# Fitting an antibody to a cyanobacterial DUF1816 protein

How can a binder cover greasy side chains when acidic ones lie close by? Nonpolar groups favor burial, while carboxylates resist leaving water unless they find a polar partner. This site on a DUF1816 domain-containing protein from Cyanophyceae poses that problem, mixing glutamates with methionine, leucine and aromatic rings.

Target sequence: MHSTETITEPLELAWWVEIMTVFPRCSYFFGPFMSAEEADRSKAGYIEDLEQEGSQVMFAQVKWCQPPELTIVEHQVFSKG

Starting antibody Fv: VH: QVQLVQSGAEVKKPGESVKVSCKASGYTFTNYFMHWVRQAPGQGLEWMGWIYARQDRTQYNEKFKGRVTITADKSTSTAYMELSSLRSEDTAVYYCARTDGGALYWGQGTTVTVSS VL: DIQMTQSPSSLSASVGDRVTITCKASQNISNFLAWYQQKPGKAPKLLISSYIPGISGVPSRFSGSGSGTDFTLTISSLQPEDFATYFCQQHRSSPLTFGQGTKVEIK

Co-folded model of the target and the binder:
């Protein structure tokens, strides 16, 4: 059997802290939280953890969502410039 | 199919404690919040607290903080609610309930009777 | 805490009637609201949620509307199995809170 991703159940639709980093370009989801207020109180700690690991945070937001996975590597569509 | 099966009815005296169990099946237990809600006879529903077993996080309604302890056993997919220092006002049906999108899917309920 | 107030507390109706039950939140909860049906001696059953479309076993005669602070559950044509107590519940903020219930009885 391949893959630690044999767990196919979706993550819960809930409040999550989404943090996007610049290099590599990734979205991280931290949660779930029962309330936006709880998620918001936790946001600074997650930012600090990522920055201590050497990541550069582009933005962080609290959102009501069902993430497809906890970490998403983002590929940018290049535009003419 | 999601199923929440609770332990049987309890009769207690004031000052005692009760521990109700809730065994989950049909879903990944650690991926969802488990709530406890009670309903006194002829009364409405009262939220007591939740546990998120993957991270061992809990939150309690302030009314019950200090008397309620919610725990989980991940190996058996079972949540527990313990209410201490029981009083006659604690006579109620106690429900466990799993969330999905904030809505609740309920166990069958456990009647706890506190006789003075 | 967000208080949820239902109206009416009880009502009497006949099979075939259109029934409406209202639920008012003490502050804006956007659309973070769910409705439940409870029959005597049974656990509540989920009827309506903004975030769970197509709830299994719920007839199309049940519908929910509203946002912000004012919400309505409608039963378009009451059936014999619909005589029960109905609760609204907000899930915008902790603690989770419920309306006091609306009992729908046979006239």
């Amino acid at each position: 059997m391949h893959s630690t991703e044999t767990i196919t159940e979706p993550l819960e639709l809930a409040w999550w802290v989404e943090i996007m980093t610049v290099f590599p370009r990734c979205s991280y989801f931290f949660g779930p939280f029962m309330s936006a207020e709880e998620a918001d109180r936790s946001k600074a700690g997650y930012i600090e953890d990522l920055e201590q690991e050497g990541s550069q945070v582009m933005f962080a937001q609290v959102k009501w969502c069902q993430p497809p996975e906890l970490t998403i590597v983002e590929h940018q569509v290049f535009s003419k410039g | 199919q999601v199923q929440l099966v609770q332990s049987g009815a309890e009769v207690k005296k004031p000052g005692e404690s009760v521990k109700v169990s809730c065994k989950a099946s049909g879903y990944t237990f650690t991926n969802y919040f488990m709530h406890w809600v009670r309903q006194a006879p002829g009364q409405g529903l009262e939220w007591m607290g939740w546990i998120y077993a993957r991270q061992d996080r809990t939150q309690y309604n302030e009314k019950f903080k200090g008397r309620v302890t919610i725990t989980a056993d991940k190996s058996t997919s079972t949540a527990y609610m313990e209410l201490s220092s029981l009083r006659s006002e604690d006579t109620a049906v106690y429900y466990c309930a799993r969330t999905d999108g904030g809505a609740l899917y309920w166990g069958q309920g456990t009647t706890v009777t506190v006789s003075s | 805490d967000i208080q949820m107030t239902q109206s009416p507390s009880s009502l009497s109706a006949s099979v075939g009637d259109r029934v409406t039950i209202t639920c008012k939140a003490s502050q804006n909860i956007s659309n973070f609201l769910a409705w439940y049906q409870q029959k005597p001696g049974k656990a509540p059953k989920l009827l309506i949620s903004s975030y769970i479309p197509g709830i299994s076993g719920v007839p199309s005669r049940f519908s929910g509307s509203g946002s912000g602070t004012d919400f309505t559950l409608t039963i378009s044509s009451l059936q014999p199995e619909d005589f029960a107590t109905y609760f609204c519940q907000q899930h915008r903020s902790s603690p989770l809170t419920f309306g006091q219930g609306t009992k729908v009885e046979i006239k």

HC and LC mark the antibody's heavy and light chains, each numbered sequentially. Every structure here, and every gain, loss or tie, is computed rather than measured. Each variant is built on the current lead and compared with it.

## 1. LC positions 91 and 96

How does predicted binding respond to H to F at LC position 91 with L to F at LC position 96?

Result: It improves, and this variant becomes the current lead. Both positions lie in CDR-L3 and keep their partners, LC F91 lying against target W64 and LC F96 against target M34. Phenyl rings plausibly cover these nonpolar groups better, though the pair cannot apportion credit. HC T99 also gains contact with target M34, and HC T28 a backbone hydrogen bond to target E9.

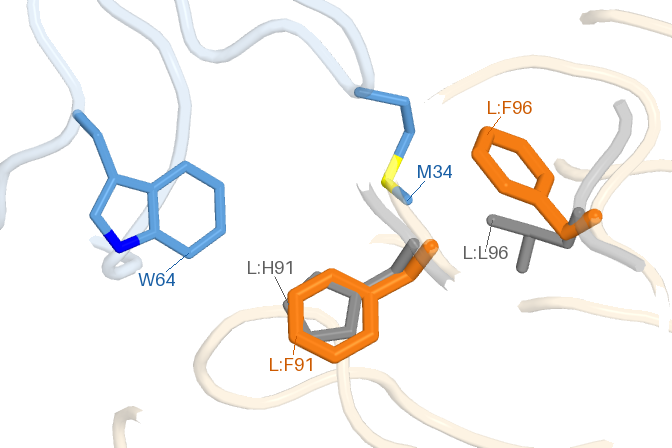
H to F at LC position 91 and L to F at LC position 96 beside target M34 and W64, with old side chains gray, new ones orange and target residues blue. Here and below, any dashes link polar atoms that lie close in one sampled model; some don't hold up in repeat predictions, and the text doesn't count them.

## 2. HC positions 27 and 57

Would Y to K at HC position 27 with R to Y at HC position 57 help or hurt the modelled interaction?

Result: Hurt, badly. The complex can no longer be placed reliably. In the current lead, HC Y27 only grazes target E9, but HC R57 in CDR-H2 hydrogen-bonds to the backbone of target P32 and forms a salt bridge with target E38. Tyrosine cannot supply that charge, a likely but unisolated cause.

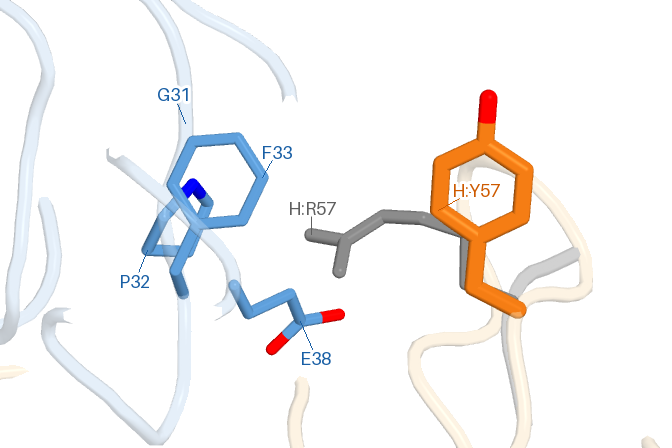
R to Y at HC position 57, laid onto the earlier pose, with target G31, P32, F33 and E38.

## 3. LC positions 32 and 91

Up, down or flat: where does predicted binding go with F to P at LC position 32 and F to L at LC position 91?

Result: Down. LC F32 in CDR-L1 rests against target W15 and W64, whereas proline holds no steady contact. LC L91 leaves target W64 and merely brushes M34. Other contacts shift too, but stripping rings from the tryptophan patch is the likeliest cost.

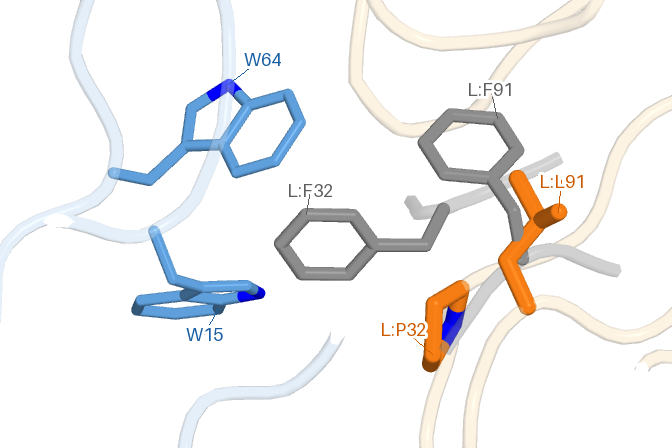
F to P at LC position 32 and F to L at LC position 91, with target W15 and W64.

## 4. HC positions 101 and 102

Would skipping G to L at HC position 101 with G to Y at HC position 102 mean missing a better predicted binder?

Result: No, computed binding falls sharply, and no dependable pose emerges. Both CDR-H3 glycines lightly touch target L13 and W64. Two bulky replacements may overfill the space or distort the loop.

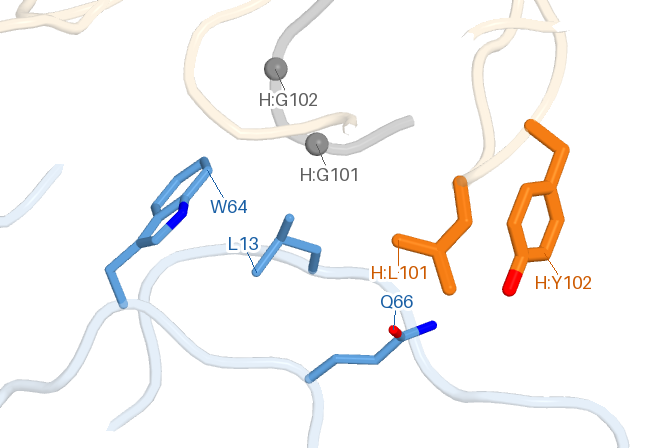
G to L at HC position 101 and G to Y at HC position 102, laid onto the earlier pose, with target L13, W64 and Q66.

## 5. LC position 92

What is the predicted outcome of R to K at LC position 92?

Result: Essentially unchanged binding, so arginine stays. LC R92 forms a salt bridge with target E37, while lysine only skims target M34 and S35. That bridge appears to add little, perhaps because water competes for the charges.

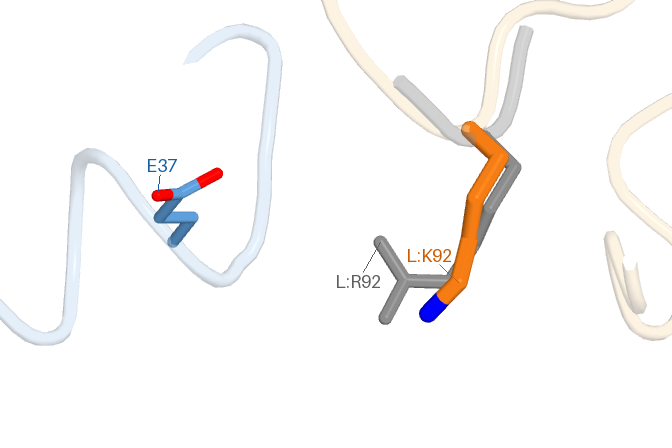
R to K at LC position 92, with target E37.

## 6. HC positions 33 and 102

Would F to L at HC position 33 with G to R at HC position 102 help or hurt in the model?

Result: Hurt, severely, leaving the binding geometry uncertain. HC F33 in CDR-H1 nestles against target E12, P32, F33 and M34, with a backbone hydrogen bond to E12. Leucine may cover this surface poorly, or arginine may crowd a bulky charge beside target L13 and W64.

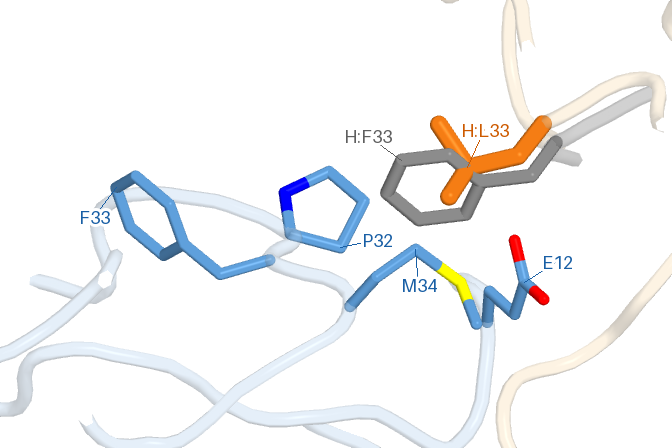
F to L at HC position 33, laid onto the earlier pose, with target E12, P32, F33 and M34.

## 7. HC position 52

Is expected binding up, down or flat with Y to F at HC position 52?

Result: Flat, and tyrosine is retained. Either ring sits against target P32, suggesting that the hydroxyl of this CDR-H2 residue is dispensable. LC Y51 loses contact with target L13 without evident net cost.

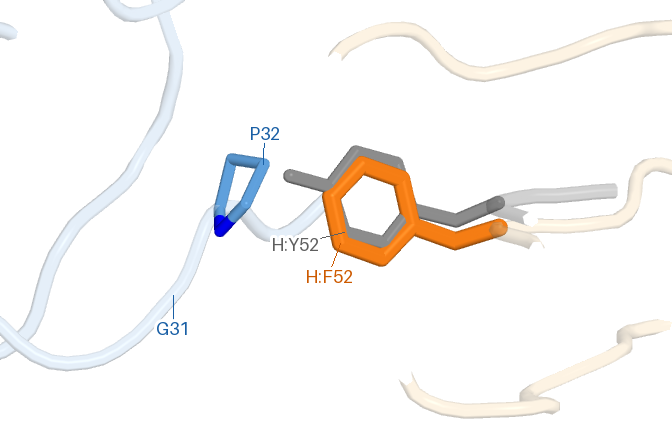
Y to F at HC position 52, with target G31 and P32.

## 8. HC position 99 and LC position 96

Would dropping T to Y at HC position 99 with F to V at LC position 96 sacrifice a predicted gain?

Result: No, modelled binding declines steeply, with no trustworthy pose. HC T99 in CDR-H3 hydrogen-bonds to target E12 and shares target M34 with LC F96. Enlarging one neighbor while shrinking the other probably spoils the fit around the methionine.

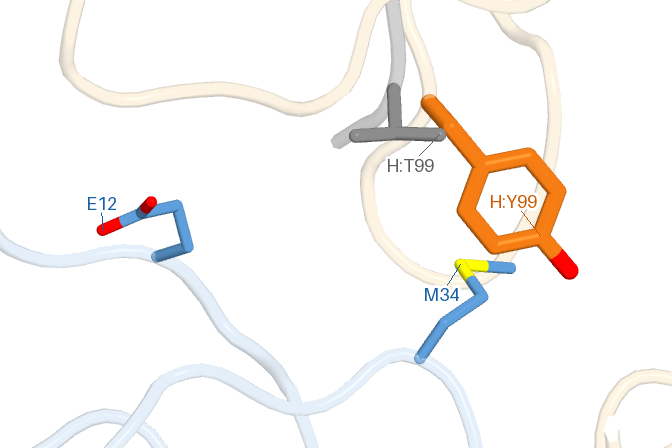
T to Y at HC position 99, with target E12 and M34.

## 9. HC position 99

How does predicted binding fare with T to M at HC position 99?

Result: It is greatly impaired. Methionine still contacts target M34 but loses threonine's hydrogen bond to target E12. Together with the tyrosine variant, this suggests that the position suits a small polar side chain.

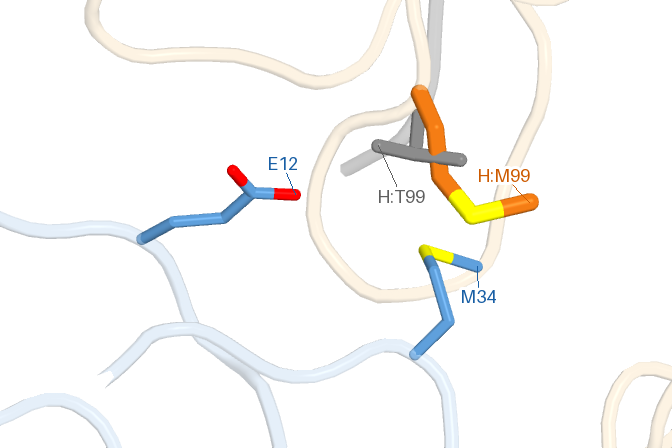
T to M at HC position 99, with target E12 and M34.

## 10. HC positions 28 and 31

Would T to D at HC position 28 with N to S at HC position 31 help or hurt the computed interaction?

Result: Hurt, by a wide margin. HC T28 in CDR-H1 hydrogen-bonds to target E9, and aspartate replaces that pairing with neighboring negative charges. HC N31 brushes target E9, P10 and E12, while serine reaches only E12. Repulsion is the likelier explanation, although neither substitution is tested alone.

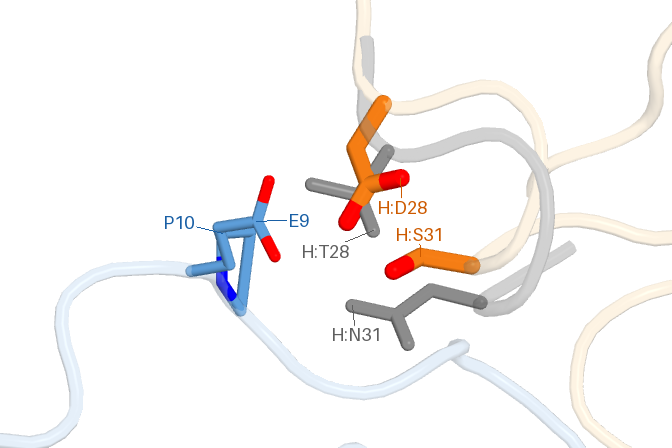
T to D at HC position 28 and N to S at HC position 31, with target E9 and P10.

## 11. HC position 32

Does Y to I at HC position 32 send predicted binding up, down or nowhere?

Result: Nowhere much, so the current lead stands. HC Y32 leans on target E12, which isoleucine hardly reaches. HC F33 also loses contact with E12, and HC T28 its backbone bond to target E9. Nonpolar contact with this glutamate seems to be worth little.

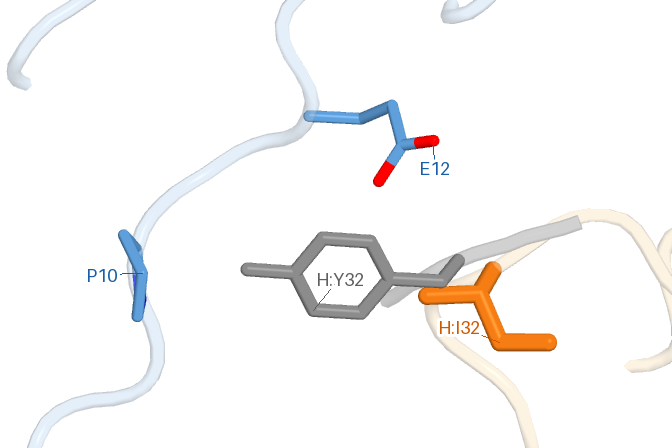
Y to I at HC position 32, with target P10 and E12.

## 12. HC positions 32 and 50

Would leaving out Y to H at HC position 32 with W to F at HC position 50 mean missing a better predicted binder?

Result: Yes, it is expected to bind better and becomes the current lead. Where tyrosine simply rests on target E12, HC H32 hydrogen-bonds to both E9 and E12. In CDR-H2, HC F50 keeps tryptophan's contact with target M34 but not with E38. HC F33 loses contact with target E12. A donor for the carboxylates is an appealing explanation, but the smaller ring could also contribute.

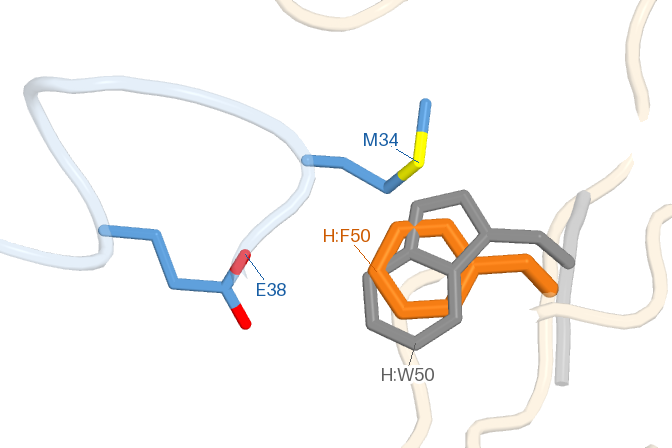
W to F at HC position 50, with target M34 and E38.

## 13. HC position 101

What does G to A at HC position 101 do to predicted binding?

Result: It improves it, and this variant takes over as the current lead. Glycine only grazes target E12, L13 and W64, whereas alanine settles against L13. A methyl group apparently fills a small gap. The earlier leucine may have been too large, or its tyrosine partner may have caused that loss.

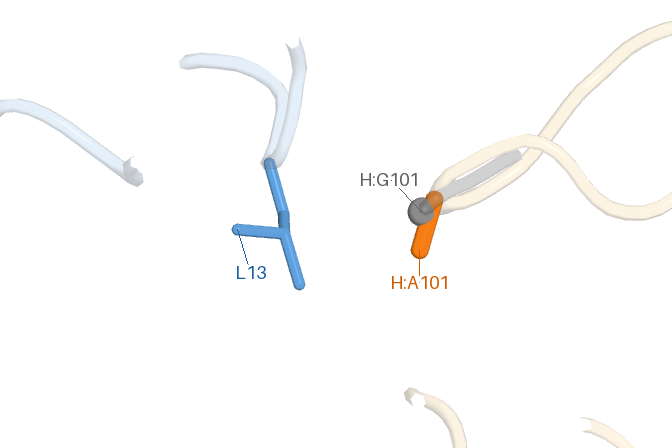
G to A at HC position 101, with target L13.

## 14. LC position 96

Would F to L at LC position 96 help or hurt the predicted interaction?

Result: Hurt. Both side chains touch target M34, and HC T28 even gains contact with target E9, so the contacts alone do not explain the decline. This reversal does isolate a benefit from LC F96, perhaps because aromatic faces pair well with methionine's sulfur.

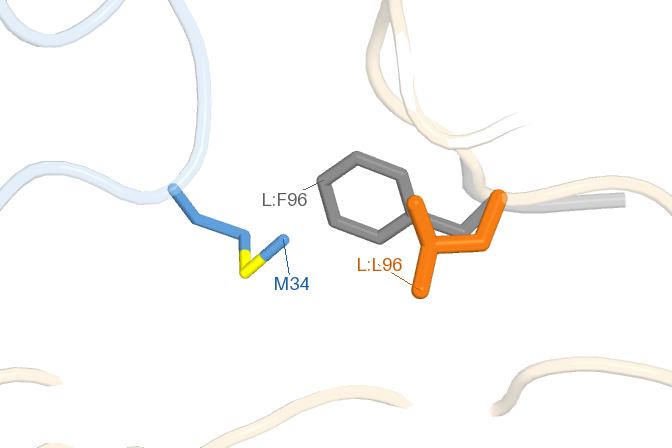
F to L at LC position 96, with target M34.

## 15. LC position 51

Up, down or flat: how does computed binding move with Y to D at LC position 51?

Result: Far down. Like tyrosine, aspartate at this CDR-L2 position contacts target L13 and W64. The partners are unchanged, so the cost probably comes from pressing a carboxylate against nonpolar groups in place of a broad ring.

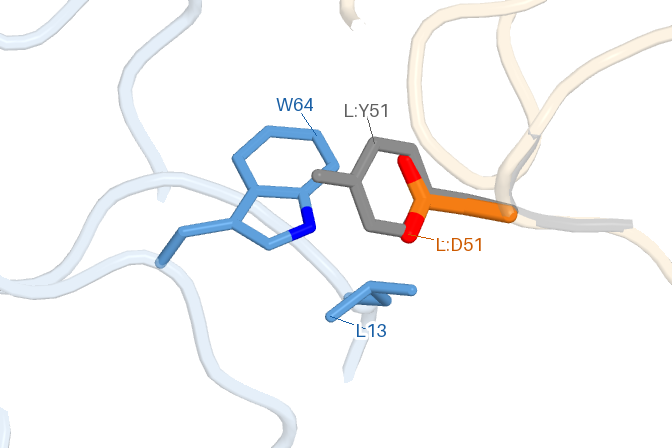
Y to D at LC position 51, with target L13 and W64.

## What does this target want?

Variant 13 is the best overall, with a confidently modelled interface and far better predicted binding than the start. It carries HC H32, F50 and A101, plus LC F91 and F96.

Final sequence: VH: QVQLVQSGAEVKKPGESVKVSCKASGYTFTNHFMHWVRQAPGQGLEWMGFIYARQDRTQYNEKFKGRVTITADKSTSTAYMELSSLRSEDTAVYYCARTDAGALYWGQGTTVTVSS VL: DIQMTQSPSSLSASVGDRVTITCKASQNISNFLAWYQQKPGKAPKLLISSYIPGISGVPSRFSGSGSGTDFTLTISSLQPEDFATYFCQQFRSSPFTFGQGTKVEIK

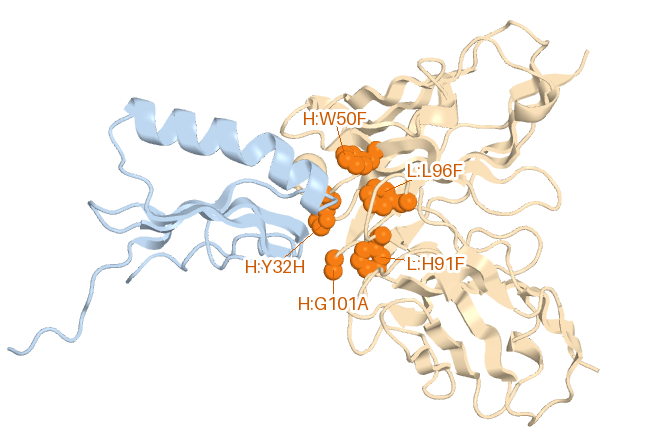
The whole final complex, target pale blue and binder pale orange, with side chains that differ from the start as orange spheres.

The predictions favor aromatic cover for the target's nonpolar patches. HC F33, HC F50 and LC F96 surround target M34, while either Y or F at HC position 52 serves target P32. LC F32, Y51 and F91 cover target W64, and little HC A101 fits against target L13. Only LC positions 51 and 96 show the value of a ring through single substitutions.

Near the glutamates, the predictions favor hydrogen-bond donors: HC T28, N31 and H32 for target E9, with HC H32 also reaching E12. HC R57, paired with target E38, looks worth keeping, whereas the bridge from LC R92 to target E37 seems optional. HC position 99 appears to want small threonine, though its bond to target E12 is not seen in the final model, where HC D100 remains an untested like charge near E12.

They disfavor an acid facing target E9, an acid against target L13 and W64, and bulky replacements at HC position 99 or in variants that enlarge HC G102.